Client: The target is a DNA-directed DNA polymerase from Bradyrhizobium, with this sequence: MDYRFDPEQDYVVVDIETTGAWSSGDRITEIGAVKVRNHQVVDEWHSLVNPQRPIPAKIVELTGITNQMVRDAPVFHEIADSFMAFMGDGIFVGHKRELRLRLSVVRV

The starting nanobody, numbered sequentially along its chain, is: EVQLVESGGGLVQAGGSLRLSCVASGIILSTYISAWYRQPPGNERDWVATILSRSKYYADSVKGRFTVSRDNAKNTLYLQMNSLEPEDTATYYCWDRRNHIWGQGTLVTVSS

In silico complex, binder last:
């Protein structure tokens, strides 16, 4: 990672929701991303994801993502190309501690 | 200060219509997920509808009867409720995911 902040470099800030706490069994339910250039948001990308398993009630309460909402949403592999196209050559920037485990899930 | 204020509730006969409004101050509703929930008397809060960017999602019990919309110029979320049934009786809340805040609610009573 380049320690110098380049004002012409795209940085893509990604936040992901899942079916629960960080574990190998959790599945993505939503991906949100903003593209930042020179400290300004220049583009946004969002998708719900059908996790293909139930979302626990506690997670529904915390995230606002219901089982009914994701029932008809695309599964991850159906949106992966769109997400990668949005990423482009941008530097991936994640939400801190939660994102380290979720990044391993996304890259599957 | 961030606030959500619901209005438009009241007493209505079954088969009638109401339009609920949720006016936001201190936040911009169009920047993230906004939703309507309802809490029937003595029951848990139930999800009703969500607007995410240009996409709209509805609980099965209200699909085809309710419409969620957003007016960005007025920073207001709406819920148009048609063909109301007694089971729609509840306090209706708007919710903002970004700030995790709820409004105070507006009561809808549907009589038979």
């Amino acid at each position: 990672m380049d320690y110098r902040f380049d004002p012409e470099q795209d940085y893509v800030v990604v936040d992901i929701e899942t079916t629960g706490a960080w574990s190998s069994g959790d599945r993505i339910t939503e991906i949100g991303a903003v593209k930042v250039r020179n400290h300004q948001v220049v583009d946004e990308w969002h998708s719900l994801v059908n996790p293909q398993r139930p979302i626990p009630a506690k997670i529904v309460e915390l995230t606002g993502i219901t089982n009914q909402m994701v029932r008809d949403a695309p599964v991850f592999h159906e949106i992966a190309d769109s997400f990668m196209a949005f990423m482009g050559d941008g530097i991936f920037v994640g939400h801190k501690r939660e994102l380290r485990l979720r990044l391993s899930v996304v890259r599957v | 200060e961030v606030q959500l204020v619901e209005s438009g509730g009241g007493l209505v006969q079954a088969g009638g219509s109401l339009r609920l409004s949720c006016v936001a101050s201190g936040i911009i509703l169009s920047t993230y997920i906004s939703a309507w929930y309802r809490q029937p008397p003595g029951n848990e809060r139930d999800w009703v509808a969500t607007i995410l960017s240009r996409s709209k999602y509805y609980a099965d019990s209200v699909k085809g009867r309710f419409t969620v919309s957003r007016d960005n110029a007025k920073n207001t979320l709406y819920l148009q409720m048609n063909s109301l049934e007694p089971e729609d009786t509840a306090t209706y809340y708007c919710w903002d995911r970004r700030n995790h805040i709820w409004g105070q609610g507006t009561l809808v009573t549907v009589s038979s």

Consultant: All structures and binding outcomes here are computed predictions, not measurements.

Client: How does arginine in place of the binder's Tyr57 change predicted affinity?

Consultant: It probably lowers it. In the starting design, our baseline, this CDR2 tyrosine rests against the target's Leu48 and Met69. With arginine, the binder has no reliably predicted placement. A charged group is presumably a poor partner for those two hydrophobic side chains.

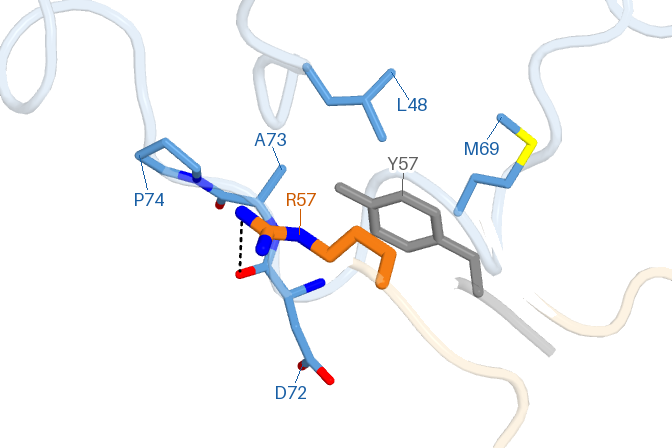
Arginine (orange) in place of binder Tyr57 (gray), with target Leu48, Met69, Asp72, Ala73 and Pro74 in blue. Throughout, dashed lines are the polar contacts of just the one model drawn; the text follows the consensus of the predictions, so the two can differ.

Client: Does tryptophan in place of the binder's Tyr32 weaken or strengthen binding?

Consultant: It is predicted to weaken it. Tyr32, in CDR1, has no consistent contact with the target, and the variant's position is uncertain. The larger ring may be hard to accommodate, but no lost contact explains the result.

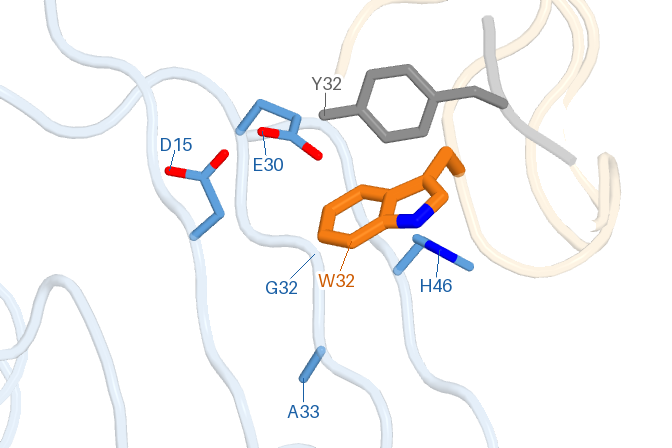
Tryptophan in place of binder Tyr32, with target Asp15, Glu30 and His46 among the residues shown.

Client: Would isoleucine in place of its Thr50 strengthen the binder's grip?

Consultant: No, the modelled grip weakens. This CDR2 threonine lies against the target's Met69, and with isoleucine no convincing complex emerges. A hydrophobic residue might seem a natural match for methionine, so the added bulk or the missing hydroxyl may be the trouble.

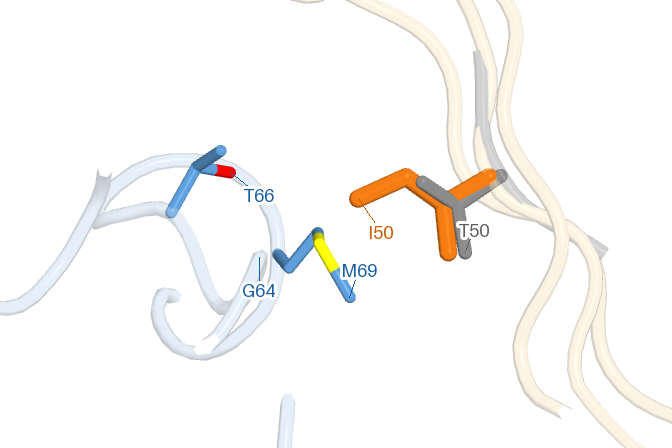
Isoleucine in place of binder Thr50, overlaid on the baseline pose, with target Gly64, Thr66 and Met69.

Client: Does glycine in place of the binder's Arg97 reduce binding?

Consultant: Yes, predicted binding falls. Arg97 reaches from CDR3 to form salt bridges with Glu17 and Glu30, both on target strands. Glycine has no side chain to offer them, and the binder is no longer placed with confidence. Losing that charge pairing is a likely cause, perhaps along with a floppier loop.

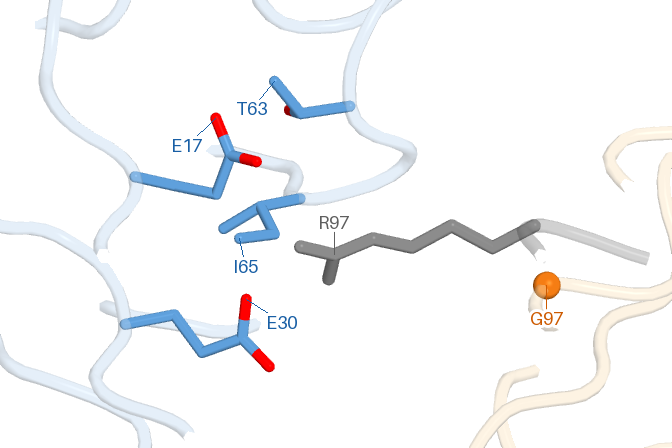
Glycine in place of binder Arg97, overlaid on the baseline pose, with target Glu17, Glu30, Thr63 and Ile65.

Client: What does methionine in place of the binder's Tyr57 do to affinity?

Consultant: It is expected to lower it. The tyrosine's packing against target Leu48 and Met69 gives way to an uncertain arrangement. Methionine is hydrophobic but flexible and has no ring, which suggests that greasiness alone is not enough here.

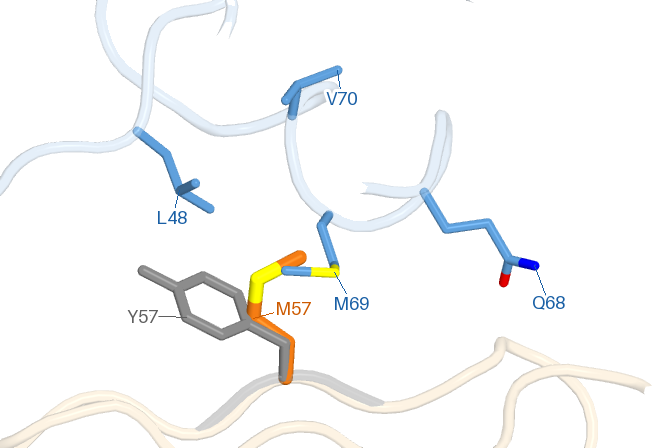
Methionine in place of binder Tyr57, overlaid on the baseline pose, with target Leu48, Gln68, Met69 and Val70.

Client: Does lysine in place of the binder's Arg97 weaken or strengthen binding?

Consultant: It weakens it in the prediction. Lysine keeps the positive charge, yet yields no dependable pose to preserve the bridges to target Glu17 and Glu30. Arginine's longer reach and flat guanidinium group, which donates hydrogen bonds in several directions, may be what these glutamates need.

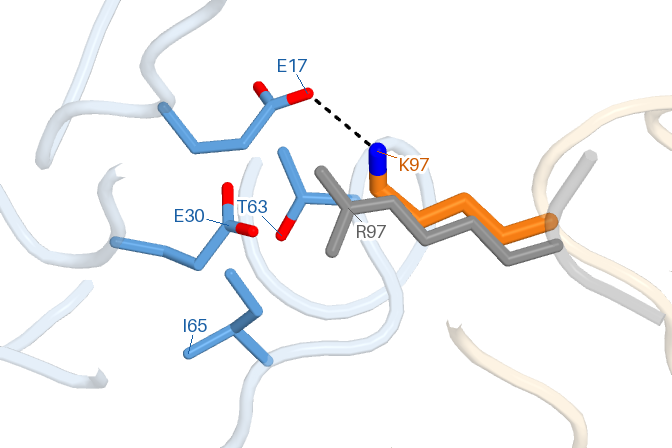
Lysine in place of binder Arg97, with target Glu17, Glu30, Thr63 and Ile65.

Client: Would phenylalanine in place of its Tyr57 tighten the binder's hold?

Consultant: No, the predicted hold loosens. Phenylalanine retains the ring that could meet target Leu48 and Met69, but the binder's placement becomes unclear. Only the hydroxyl is missing, so it seems to matter, although the contacts show no hydrogen bond to explain why.

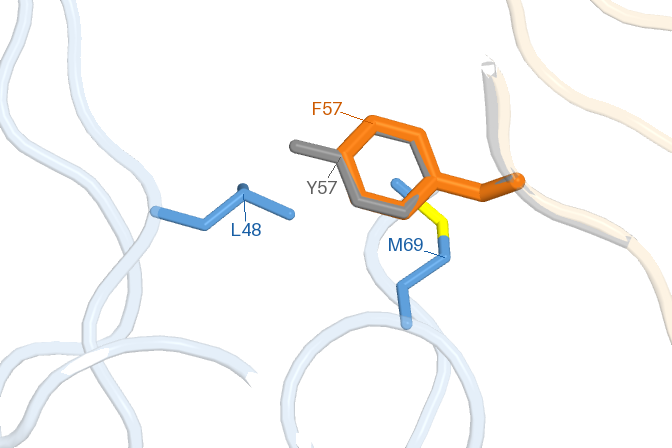
Phenylalanine in place of binder Tyr57, overlaid on the baseline pose, with target Leu48 and Met69.

Client: Does glycine in place of the binder's His100 reduce binding?

Consultant: Yes, it reduces computed binding. This CDR3 histidine only grazes the target's Leu62, yet the glycine variant has no trustworthy docking position. So faint a contact hardly explains that. Glycine may instead loosen the loop that presents the binder's Arg97.

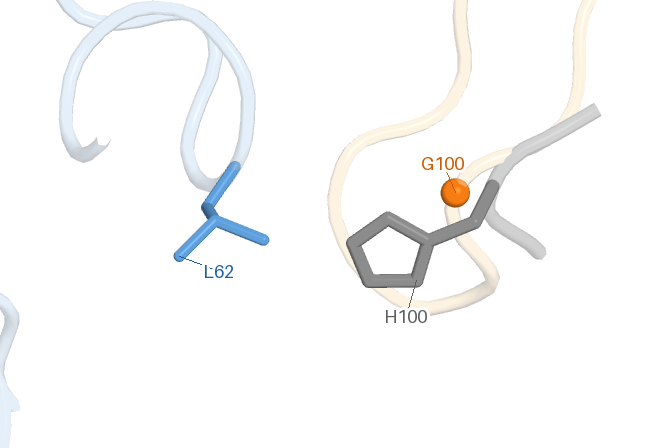
Glycine in place of binder His100, with target Leu62.

Client: How does asparagine in place of the binder's Thr31 change affinity?

Consultant: It is predicted to raise it, and this variant becomes the baseline. Neither residue makes a steady target contact from this CDR1 position, so the contacts do not explain the gain. Asparagine tolerates backbone shapes that branched threonine disfavors, which could help the loop settle.

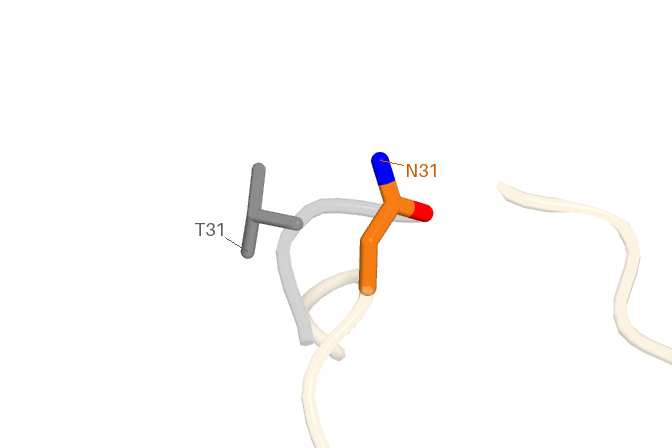
Asparagine in place of binder Thr31, with no target residue close enough to draw.

Client: With Asn31 now in the binder, does phenylalanine in place of its Tyr57 weaken or strengthen binding?

Consultant: Modelled binding weakens again. Tyrosine still sits against target Leu48 and Met69 in this baseline, while phenylalanine leaves the complex ill defined. The same result in two backgrounds adds weight to the idea that the hydroxyl contributes.

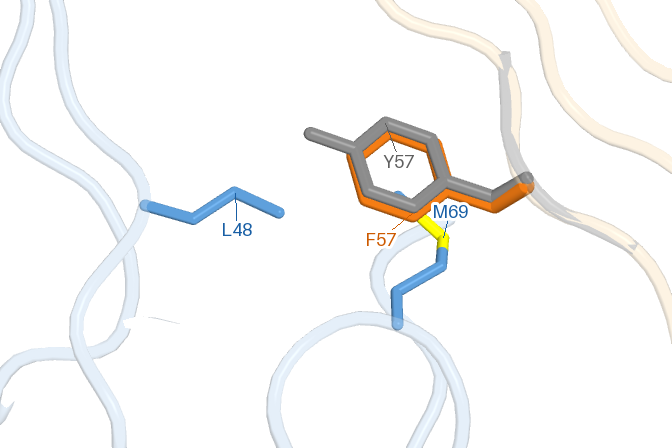
Phenylalanine in place of binder Tyr57, superimposed on the baseline pose beside target Leu48 and Met69.

Client: Would threonine in place of its Leu52 strengthen the binder's grip?

Consultant: No, the predicted grip is far weaker. In the baseline, this CDR2 leucine nestles against His46 and Leu48, both strand residues of the target. With threonine, no reliable pose is found. Its shorter, more polar side chain probably cannot cover that surface.

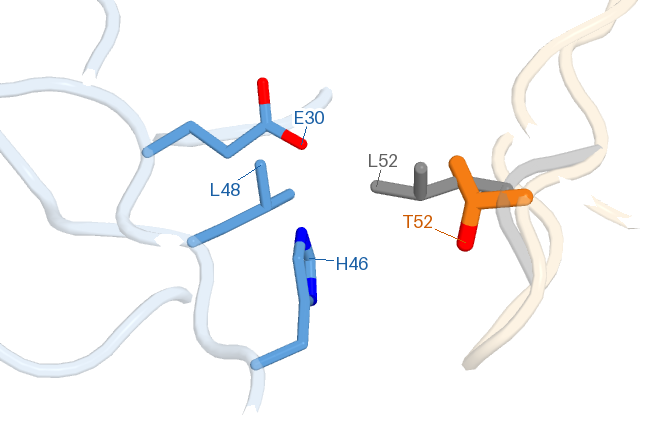
Threonine in place of binder Leu52, overlaid on the baseline pose, with target Glu30, His46 and Leu48.

Client: Does aspartate in place of the binder's Tyr32 reduce binding?

Consultant: No, predicted binding increases, so Asp32 joins Asn31 in the baseline. The tyrosine has no steady partner, while the aspartate lies near the target's Glu30. Two negative charges should repel, so this contact does not account for the improvement. Given the loss with tryptophan, a smaller side chain may simply suit this position.

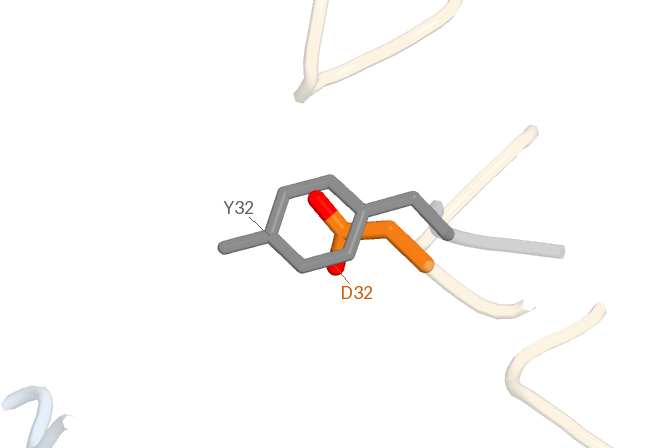
Aspartate in place of binder Tyr32, with no target residue within drawing range.

Client: How does aspartate in place of the binder's Arg98 affect affinity?

Consultant: It is expected to raise it, and the baseline now carries Asn31, Asp32 and Asp98. Neither arginine nor aspartate consistently touches the target from this CDR3 position. The charge reversal may act indirectly, through loop shape or overall charge, but the contacts leave that open.

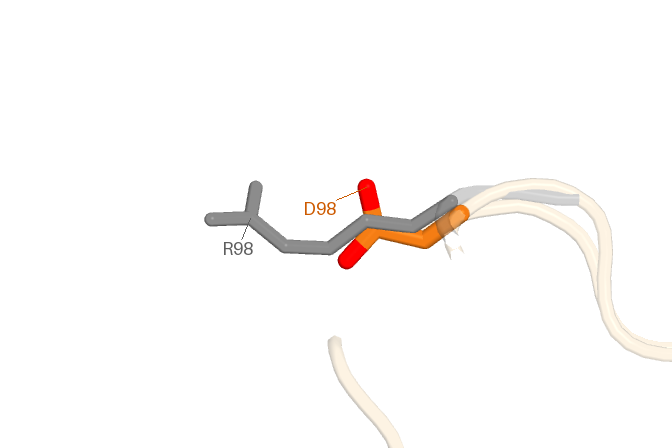
Aspartate in place of binder Arg98, with no target residue near enough to show.

Client: Does phenylalanine in place of the binder's Leu52 weaken or strengthen binding?

Consultant: It weakens computed binding. In the current baseline, leucine leans on the target's His46. Phenylalanine keeps that contact and also presses against target Glu30. A bulky nonpolar ring could crowd that carboxylate or shield it from water, so touching more of the target need not help.

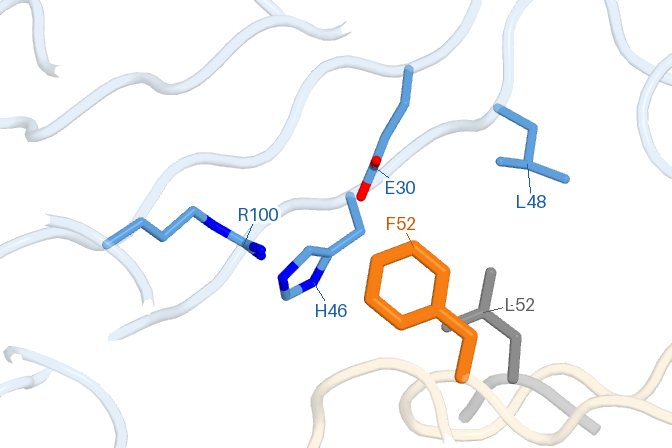
Phenylalanine in place of binder Leu52, with target Glu30, His46, Leu48 and Arg100.

Client: Would leucine in place of its Ile33 strengthen the binder's hold?

Consultant: No, predicted binding stays roughly where it is, and the baseline keeps isoleucine. This CDR1 residue brushes the target's Thr63, Gly64, Ile65 and Met69, whereas leucine settles against Gly64. The two isomers seem to trade scattered light touches for firmer local packing, with little net effect.

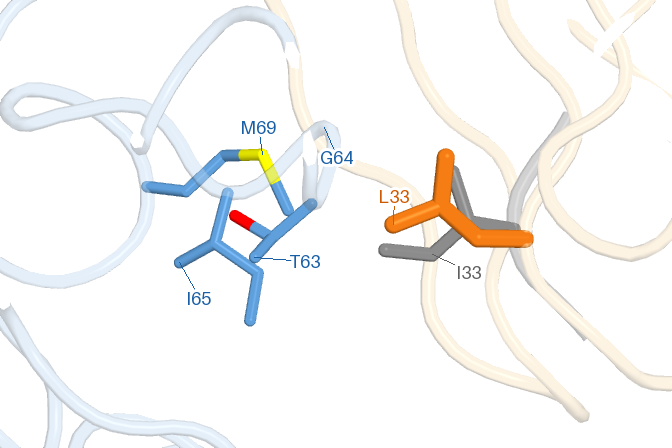
Leucine in place of binder Ile33, with target Thr63, Gly64, Ile65 and Met69.

Client: Does lysine in place of the binder's Leu52 reduce binding?

Consultant: Yes, predicted binding drops sharply. Like leucine, lysine lies against the target's His46, and it adds a salt bridge to target Glu30. That bridge may not repay the cost of stripping water from the charges, or it may compete with the binder's Arg97 for the same glutamate. Together with threonine and phenylalanine, this points to a preference for a medium-sized nonpolar side chain.

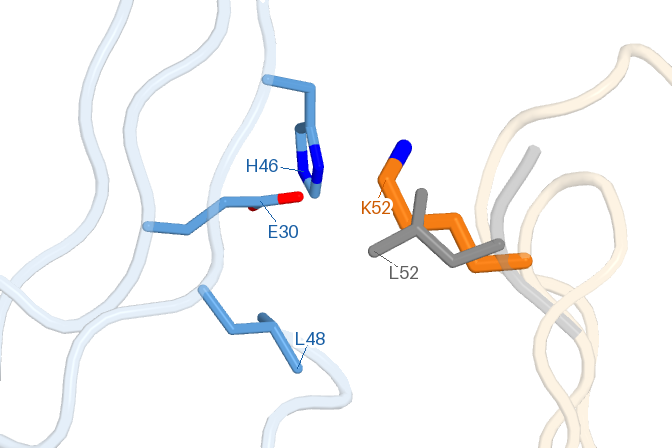
Lysine in place of binder Leu52, with target Glu30, His46 and Leu48.

Client: How does glycine in place of the binder's Tyr57 change affinity?

Consultant: It is predicted to lower it greatly. Glycine removes the whole side chain that covers target Leu48 and Met69, and the binder has no well-defined position. Leaving that hydrophobic patch bare is a plausible cause, and extra backbone freedom in CDR2 may add to it.

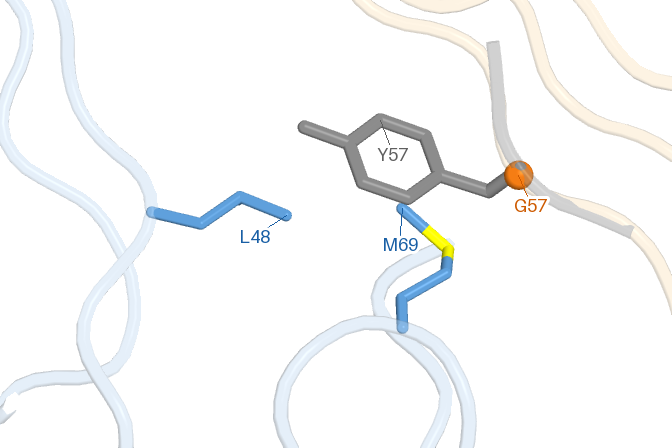
Glycine in place of binder Tyr57, overlaid on the baseline pose, with target Leu48 and Met69.

Client: Does leucine in place of the binder's Tyr57 weaken or strengthen binding?

Consultant: Modelled binding is much weaker in this trial. Leucine is chemically compatible with target Leu48 and Met69, but gives no credible arrangement to replace the tyrosine's packing. Since arginine, methionine, phenylalanine and glycine also fall short, the position appears to favor a flat ring and a hydroxyl together.

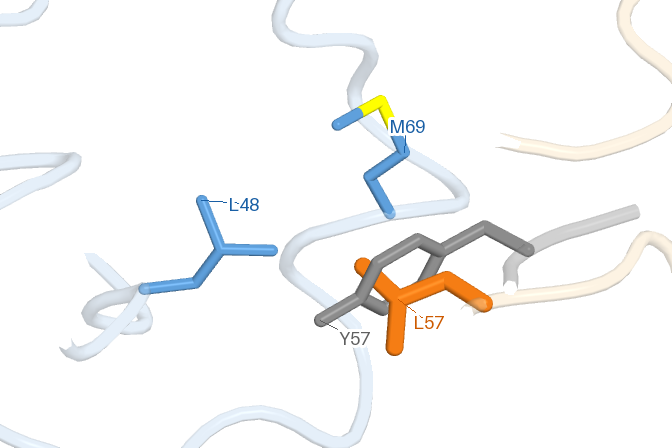
Leucine in place of binder Tyr57, with target Leu48 and Met69.

Client: Which design comes out best overall?

Consultant: The one with asparagine in place of Thr31, aspartate in place of Tyr32 and aspartate in place of Arg98. It is predicted to bind far better than the starting nanobody, with moderate confidence in the modelled interface.

Its sequence is: EVQLVESGGGLVQAGGSLRLSCVASGIILSNDISAWYRQPPGNERDWVATILSRSKYYADSVKGRFTVSRDNAKNTLYLQMNSLEPEDTATYYCWDRDNHIWGQGTLVTVSS

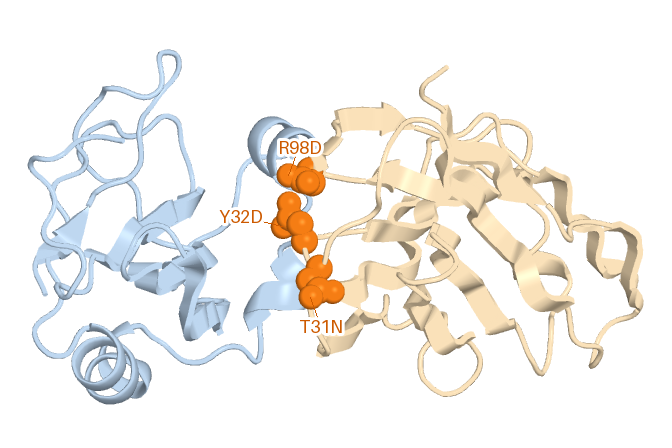
The whole final complex, with the target pale blue, the binder pale orange and side chains that differ from the start as orange spheres.

Client: So what does this target want from a binder?

Consultant: The predictions favor a closely fitted CDR2: tyrosine at 57 over the target's Leu48 and Met69, a small threonine at 50 against Met69, and a medium-sized, nonpolar leucine at 52 against His46. In CDR3 they favor arginine at 97, which in the final design bridges to target Glu30, rests against Thr63 and hydrogen-bonds to its backbone.

Other modelled contacts are untested by any replacement. The binder's Trp95 meets target Gly64, and its framework Trp47 covers target Thr66, Gln68 and Met69. Framework Asp60 hydrogen-bonds to the backbone of target Gln68 and pairs with target Arg71, which also has the binder's like-charged Lys63 nearby.

Around that core, the predictions favor asparagine at binder position 31 and aspartate at 32 and 98, though no attractive contact explains these gains. Position 33 accepts isoleucine or leucine. They argue against tryptophan at 32, isoleucine at 50, glycine at 57, 97 or 100, and a small polar, aromatic or positive residue at 52, even one that adds a salt bridge. They also disfavor seemingly safe replacements in the core, such as phenylalanine in place of Tyr57 or lysine in place of Arg97.